Target, a histidine phosphotransferase ChpT C-terminal domain-containing protein from Robiginitomaculaceae (possibly a single domain of it): MSDIVLKLTASDLAALLCARVCHDLVGPVGALVNGVSLLDDEDSADMHEDAIDLIKVGTAQASAKLKFLRISFGAGGSAPAIIATAELEELCRGVYPDGKIVLDWQVEADGLDKPAARTLLNLVMLGVATVPLGGRVVVKASQSQAAANVSLICTGRKARLEDEVAHTLAGKAPQDGFSGRNIQPFYTGMIVRETGGSIQAVIEGETVTFAAILPIQQDEQ

Starting binder, a nanobody (VHH): QVQLQESGGGSVQAGGSLRLSCVASGSTSNIIAMDWYRQAPGKQRELVAGISREGITVYGDFVKGRFTISRDNAKNTVYLQMDSLKPEDTAVYYCAALARRGRYGTASYWGHGTQVTVSS

A model of the two together, with the target as the first chain:
């Protein structure tokens, strides 16, 4: 008899993506809870201005993250759509404002098909993680009648591409099983392969490059 | 809204040094990064070095420690010190600035370029 093959079910994928969403929001929501507690505490009355600032920051962060994850994890419905790349830039800059990492937006296309847009947002999440000491993340995307091309060029001191990220992005199961952490690069590769496309990541020196090609399905005439 | 003027290009023998300067003017408070790019004939433009508002520097892999980017915030000027120059470094060098445009947008601004020629 053949061995039992470990398989990622649809319900497992849904649970893992939900766990990732919850994890990503716990920080901003925690800041809101702490800010409200300071406002309600009469012994902290001299901290009310700081409490309001904490609430403003937490609200902005939670809102930006939710909007970003709504598109990147597929909350846009099943209907085909073109998503404006100006909106994608806004989502990315909301989650990754100016700081140690600079997003260098070199996107030529005005719009992307939904799978390409989702891929771009997921690759930005992965690309930011490759430059832990800060640096530059160049975002490129183009769309022709035949295909969308999405690439990220991530440069920074001690840039890294974890083997598990490259492995799961290629569609291989992680050695120690799926988790909320490693499901995201696996899902990214799945989006691309479901279009019939391809995706790869390579590191050379202190530069990590992600490149994806997504065929565009055309209605038969 | 941002104007960039390069200077310091020229001809030098292999092993020599040059220092490029880029002065930014206009709406410079919105600049989040300034970069040097280069383009040789028949090749794509490539990042040489960049420096962010927070002072984080990046370098193209071909630089291999030979070039240093620095900034003088008081003069809105970015410098590229180029040492141990090779004939392969021959290109037009462009200053670029990435600046905020509104709450969430950005725009890129480019200088006219300065020629660097390295002879063997």
């Amino acid at each position: 008899m053949s061995d039992i093959v470990l398989k990622l079910t649809a319900s497992d994928l849904a649970a893992l993506l939900c766990a990732r969403v919850c994890h990503d929001l716990v920080g901003p929501v925690g800041a809101l809870v702490n800010g409200v507690s300071l406002l309600d505490d009469e012994d902290s009355a001299d901290m009310h201005e700081d409490a309001i600032d904490l609430i403003k920051v937490g609200t902005a962060q939670a809102s930006a993250k939710l909007k970003f994850l709504r598109i990147s994890f597929g909350a846009g419905g099943s209907a085909p759509a073109i998503i404006a790349t100006a909106e994608l830039e806004e989502l990315c800059r909301g989650v990754y404002p100016d700081g140690k990492i600079v997003l260098d937006w070199q996107v030529e296309a005005d719009g992307l098909d939904k799978p390409a847009a989702r891929t771009l947002l997921n690759l930005v999440m992965l690309g930011v993680a490759t430059v832990p000491l800060g640096g530059r993340v160049v975002v490129k995307a183009s769309q022709s009648q035949a295909a969308a091309n999405v690439s990220l060029i991530c440069t920074g001191r001690k840039a890294r591409l974890e083997d598990e990220v490259a492995h799961t992005l290629a569609g291989k199961a992680p050695q120690d099983g799926f988790s909320g952490r490693n499901i995201q690069p696996f899902y990214t590769g799945m989006i691309v392969r479901e279009t019939g496309g391809s995706i790869q990541a390579v590191i050379e020196g202190e530069t990590v490059t992600f490149a994806a090609i997504l065929p565009i399905q055309q209605d038969e005439q | 809204q941002v104007q960039l003027q390069e200077s310091g290009g020229g001809s030098v023998q292999a092993g020599g040094s040059l220092r490029l300067s880029c002065v930014a003017s206009g709406s410079t408070s919105n600049i989040i990064a300034m970069d040097w790019y280069r383009q040789a004939p028949g090749k794509q433009r490539e990042l040489v070095a960049g420096i962010s508002r927070e002072g984080i520097t990046v370098y193209g892999d071909f630089v291999k420690g030979r070039f240093t980017i620095s900034r003088d915030n008081a003069k809105n000027t970015v410098y590229l010190q180029m040492d141990s120059l090779k004939p392969e470094d021959t290109a037009v060098y462009y200053c670029a600035a990435l600046a905020r445009r509104g709450r969430y947008g950005t725009a890129s601004y480019w200088g006219h370029g300065t020629q660097v020629t390295v002879s063997s």

The site spans a target helix bearing E89, E90 and R93, strand residues including V102, D104, W105, Q106, R136 and T155, and loops at D98–K100 and L133–G135. Initially, the binder's CDR3 lies against the helix, CDR1 meets D98, V102 and R136, and CDR2 rests on G99, G135, R136 and T155. Numbering is sequential along each chain, with no antibody scheme applied.

All structures are computed rather than measured, so every effect on binding is a prediction. Each candidate carries one substitution in the binder and is compared with the template, the best design up to that point.

Y104G, in CDR3, strengthens the modelled interaction. The tyrosine lies against target E90, R93 and G94, whereas the glycine only grazes E89. Nearby, the backbone of binder G105 gains a hydrogen bond to target E89, and binder R100 and I56 settle against target R93 and G134, respectively. Framework Y37 loses its hydrogen bonds to target D104 and Q106, while binder D35 escapes the like charge of D104. Replacing the ring with a flexible glycine may let the loop fit the helix better. This candidate becomes the template.

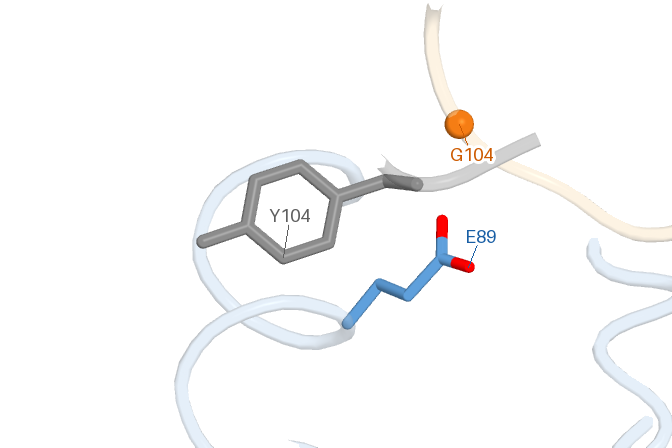
Y104G near target E89, with the old binder laid onto the new pose; in the close-ups, the old side chain is gray, the new one orange and target residues blue. These views use one predicted model apiece and draw its polar contacts as dashes; only those that persist from model to model count as bonds in the text.

With R100H, also in CDR3, the modelled interaction gets weaker. The arginine forms a salt bridge with target D98 and lies along target R93 despite their shared charge. Histidine keeps only a hydrogen bond to D98, and binder T106 and I56 lose contacts as well. A shorter, more rigid side chain may be unable to cover R93 while reaching D98. The template is retained.

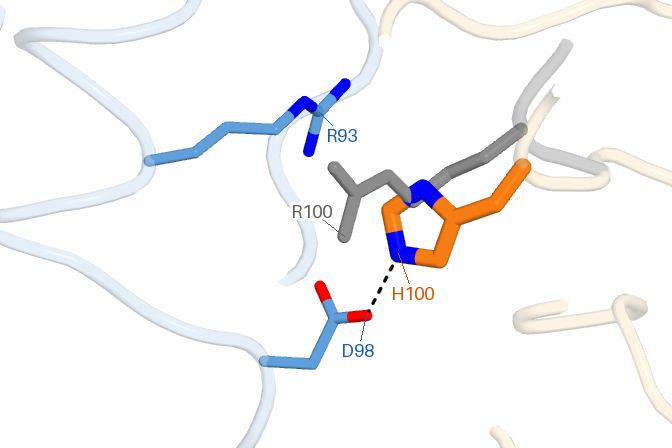
R100H with target R93 and D98.

The CDR3 substitution T106L makes the modelled interaction much weaker. In the template, the threonine hydrogen-bonds to target R93, touches target D104, and bonds to the backbone of target W105. The leucine candidate cannot be placed reliably and is dropped. Leucine is larger and lacks a hydroxyl, which probably makes it a poor match for this polar spot.

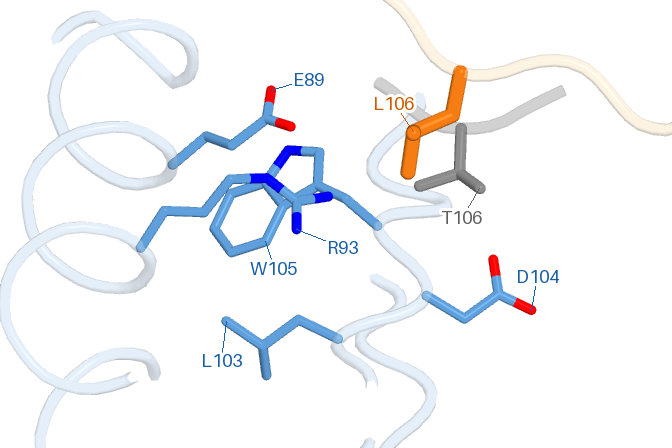
T106L laid onto the earlier design's pose, with target E89, R93, L103, D104 and W105.

D35E, in CDR1, weakens the modelled interaction sharply. The aspartate forms a salt bridge with target R136, but no dependable pose emerges with glutamate. Since the charge is preserved, the extra methylene is the likely problem, suggesting that the acid must sit at a particular distance from the backbone. D35 stays.

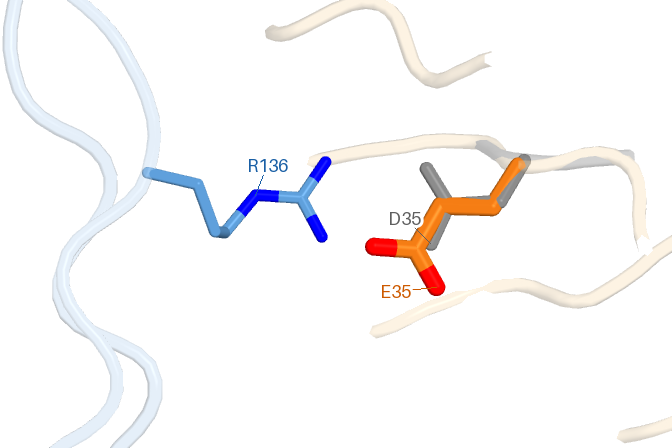
D35E laid onto the earlier design's pose, with target R136.

T106S yields a stronger modelled interaction. Serine keeps the hydrogen bond to target R93 and exchanges the threonine's contacts with target D104 and W105 for side-chain and backbone hydrogen bonds to E89. Binder Y37 regains its bond to target Q106, although binder G105 loses its bond to E89, I56 loosens its packing, and D35 again approaches the acidic target D104. A hydroxyl without the neighbouring methyl group may fit more easily beside the helix. The template is now Y104G/T106S.

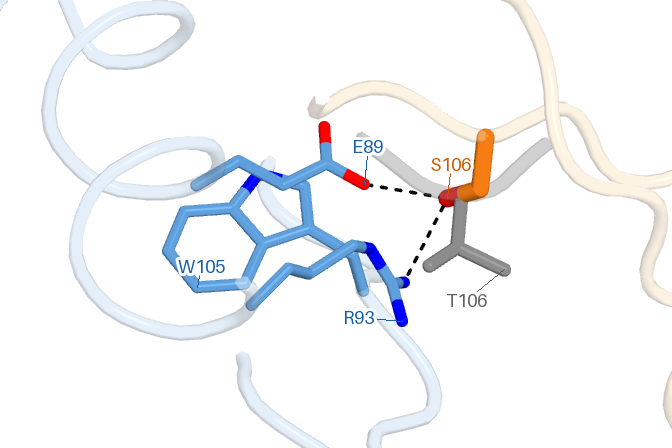
T106S with target E89, R93 and W105, the old binder laid onto the new pose.

For I56S, in CDR2, the modelled interaction is far weaker. The isoleucine only brushes target K100, G134 and G135, yet the serine candidate has no reliable pose. Such light contacts do not explain the size of the loss, though isoleucine might help shape CDR2. The substitution is discarded.

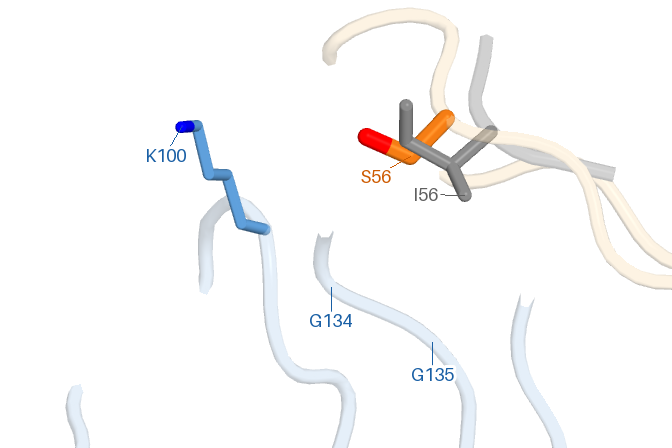
I56S with target K100, G134 and G135.

E54N, in the same loop, greatly weakens the modelled interaction. The glutamate rests on target G99 and K100 and hydrogen-bonds to the K100 backbone. With asparagine, the nanobody adopts a different pose in which this residue meets target S37. The shorter, neutral side chain may fail to hold CDR2 against the original target loop. The template keeps E54.

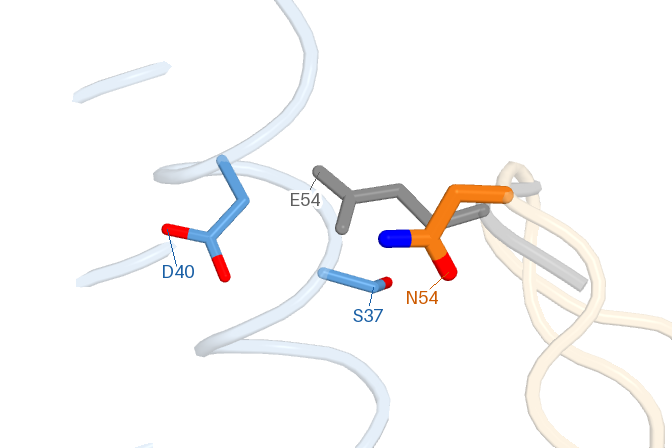
E54N with target S37 and D40, the old binder laid onto the new pose.

When CDR3 receives S108R, the modelled interaction gets stronger. Serine scarcely reaches target D104, whereas arginine forms a salt bridge with it. That pairing appears to outweigh both the proximity of the positive target R136 and the loss of the hydrogen bond from binder Y37 to target Q106. The arginine might also offset the repulsion between binder D35 and target D104. Y104G/T106S/S108R takes over as the template.

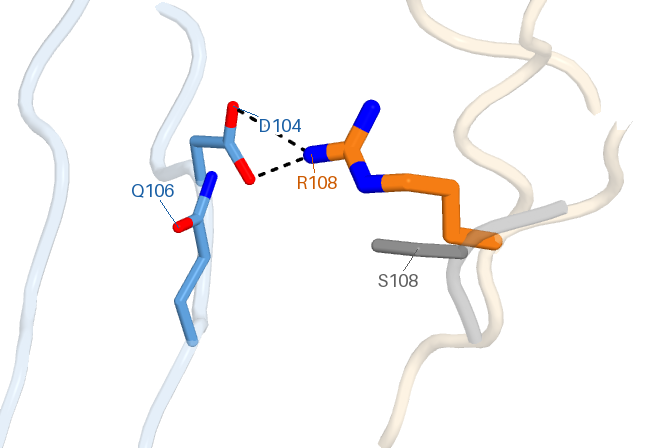
S108R with target D104 and Q106.

A33W, in CDR1, leaves the modelled interaction much weaker. The alanine sits against target V102, and the tryptophan candidate finds no trustworthy placement. Although both side chains are hydrophobic, there is probably too little room here for an indole ring. Alanine is kept.

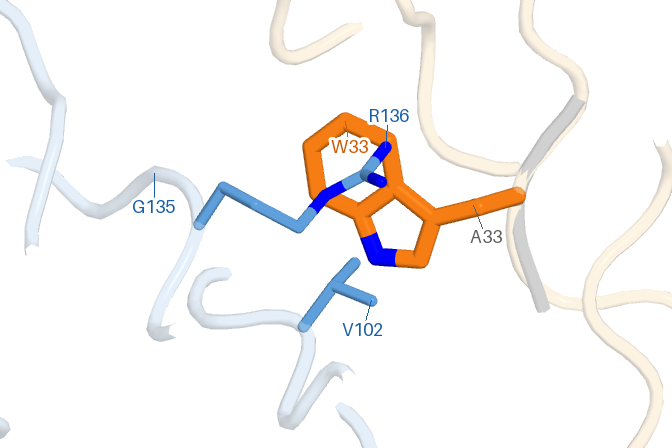
A33W laid onto the earlier design's pose, with target V102, G135 and R136.

The modelled interaction weakens with L98A, in CDR3. The leucine presses against target D104, while alanine makes no persistent contact. Hydrogen bonds appear from binder Y37 to target Q106 and from binder D61 to target T207, but they apparently do not make up for the lost packing. The template is unchanged.

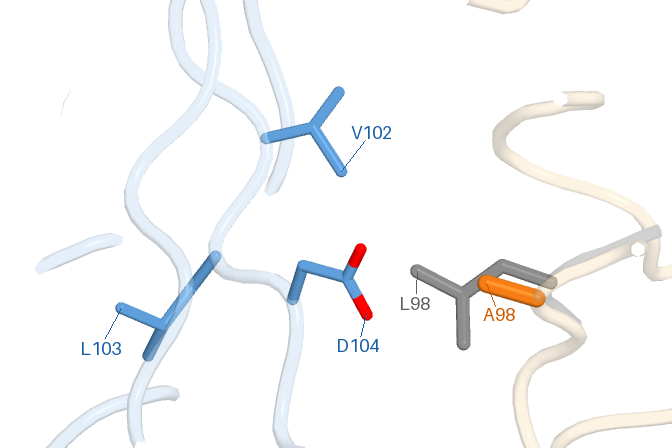
L98A with target V102, L103 and D104.

R108Y produces a far weaker modelled interaction. Tyrosine hydrogen-bonds to target D104 and R136 and removes the like-charge pairing with R136, but it gives up the salt bridge to D104. Together with the earlier serine, this suggests that positive charge serves the position better than a neutral hydroxyl, though the ring's bulk may add to the loss. R108 remains.

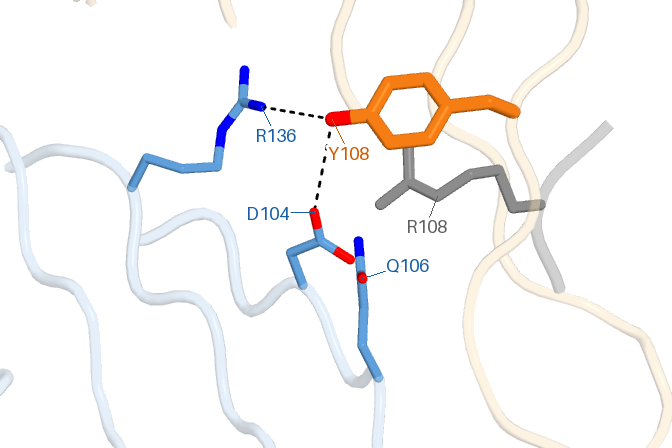
R108Y with target D104, Q106 and R136.

With R100I, the modelled interaction is essentially unchanged. Isoleucine loses the salt bridge to target D98, but still lies against target R93 and no longer brings a positive charge near it. Binder R53, in CDR2, now forms a salt bridge with D98. The retained packing and the replacement bridge may explain why isoleucine is tolerated where histidine, which offers neither, is not. The candidate does not displace the template.

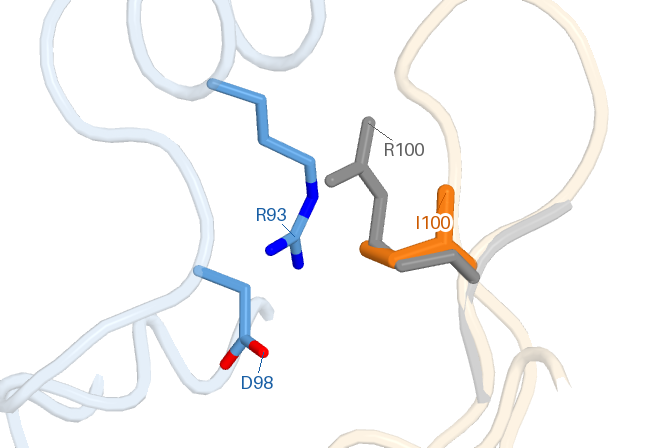
R100I with target R93 and D98.

S106V markedly weakens the modelled interaction. The serine's hydrogen bonds to target E89 and R93 give way to simple packing on R93, and binder R100 no longer rests on that residue. Valine resembles threonine in shape but has no hydroxyl, so the variants at this position collectively point to a need for a small hydrogen-bonding side chain. Serine stays in place.

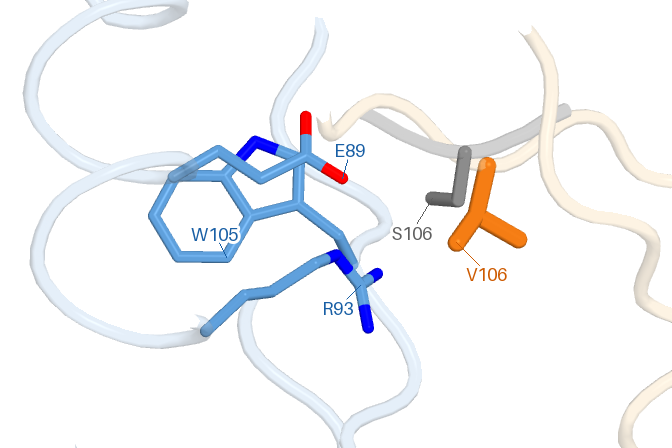
S106V with target E89, R93 and W105.

Under E54L, the modelled interaction becomes much weaker. The glutamate's contacts with target G99 and K100 disappear, and in a different pose the leucine lies against target S37, D40 and D41. Asparagine and leucine thus both relocate the binder, suggesting that glutamate's reach, its charge or both help secure the original site. The substitution is not kept.

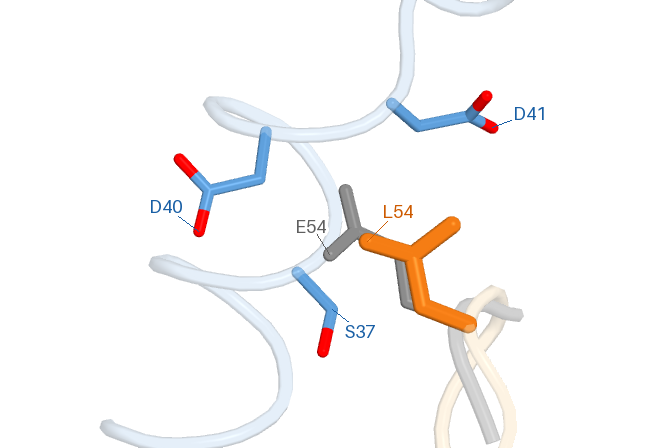
E54L with target S37, D40 and D41, the old binder laid onto the new pose.

The best design overall is Y104G/T106S/S108R. Its interface is modelled with confidence, and its predicted interaction is far stronger than that of the starting nanobody.

Final binder: QVQLQESGGGSVQAGGSLRLSCVASGSTSNIIAMDWYRQAPGKQRELVAGISREGITVYGDFVKGRFTISRDNAKNTVYLQMDSLKPEDTAVYYCAALARRGRGGSARYWGHGTQVTVSS

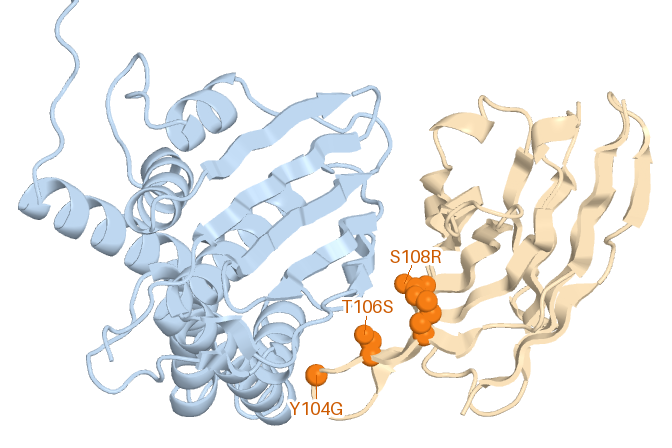
The whole final complex, with the target pale blue, the binder pale orange and the side chains that differ from the start as orange spheres.

Against this target, the predictions favor a CDR3 with glycine at binder position 104 and a small hydroxyl side chain at 106, preferably serine, to bond with target E89 and R93. They favor arginine at binder 108 and leucine at 98, which respectively pair with and pack against target D104. Binder position 100 accepts arginine or isoleucine, both of which lie against target R93 while an arginine at 100 or 53 engages target D98.

In the other loops, the models prefer binder D35 opposite target R136, a small A33 against target V102, E54 at the G99–K100 loop, and isoleucine over serine at 56. Binder I32 and V58 also supply packing, but are untested. The predictions argue against large rings at binder 33, 104 and 108, leucine or valine at 106, histidine at 100, alanine at 98, neutral replacements at 54, and lengthening the acid at 35.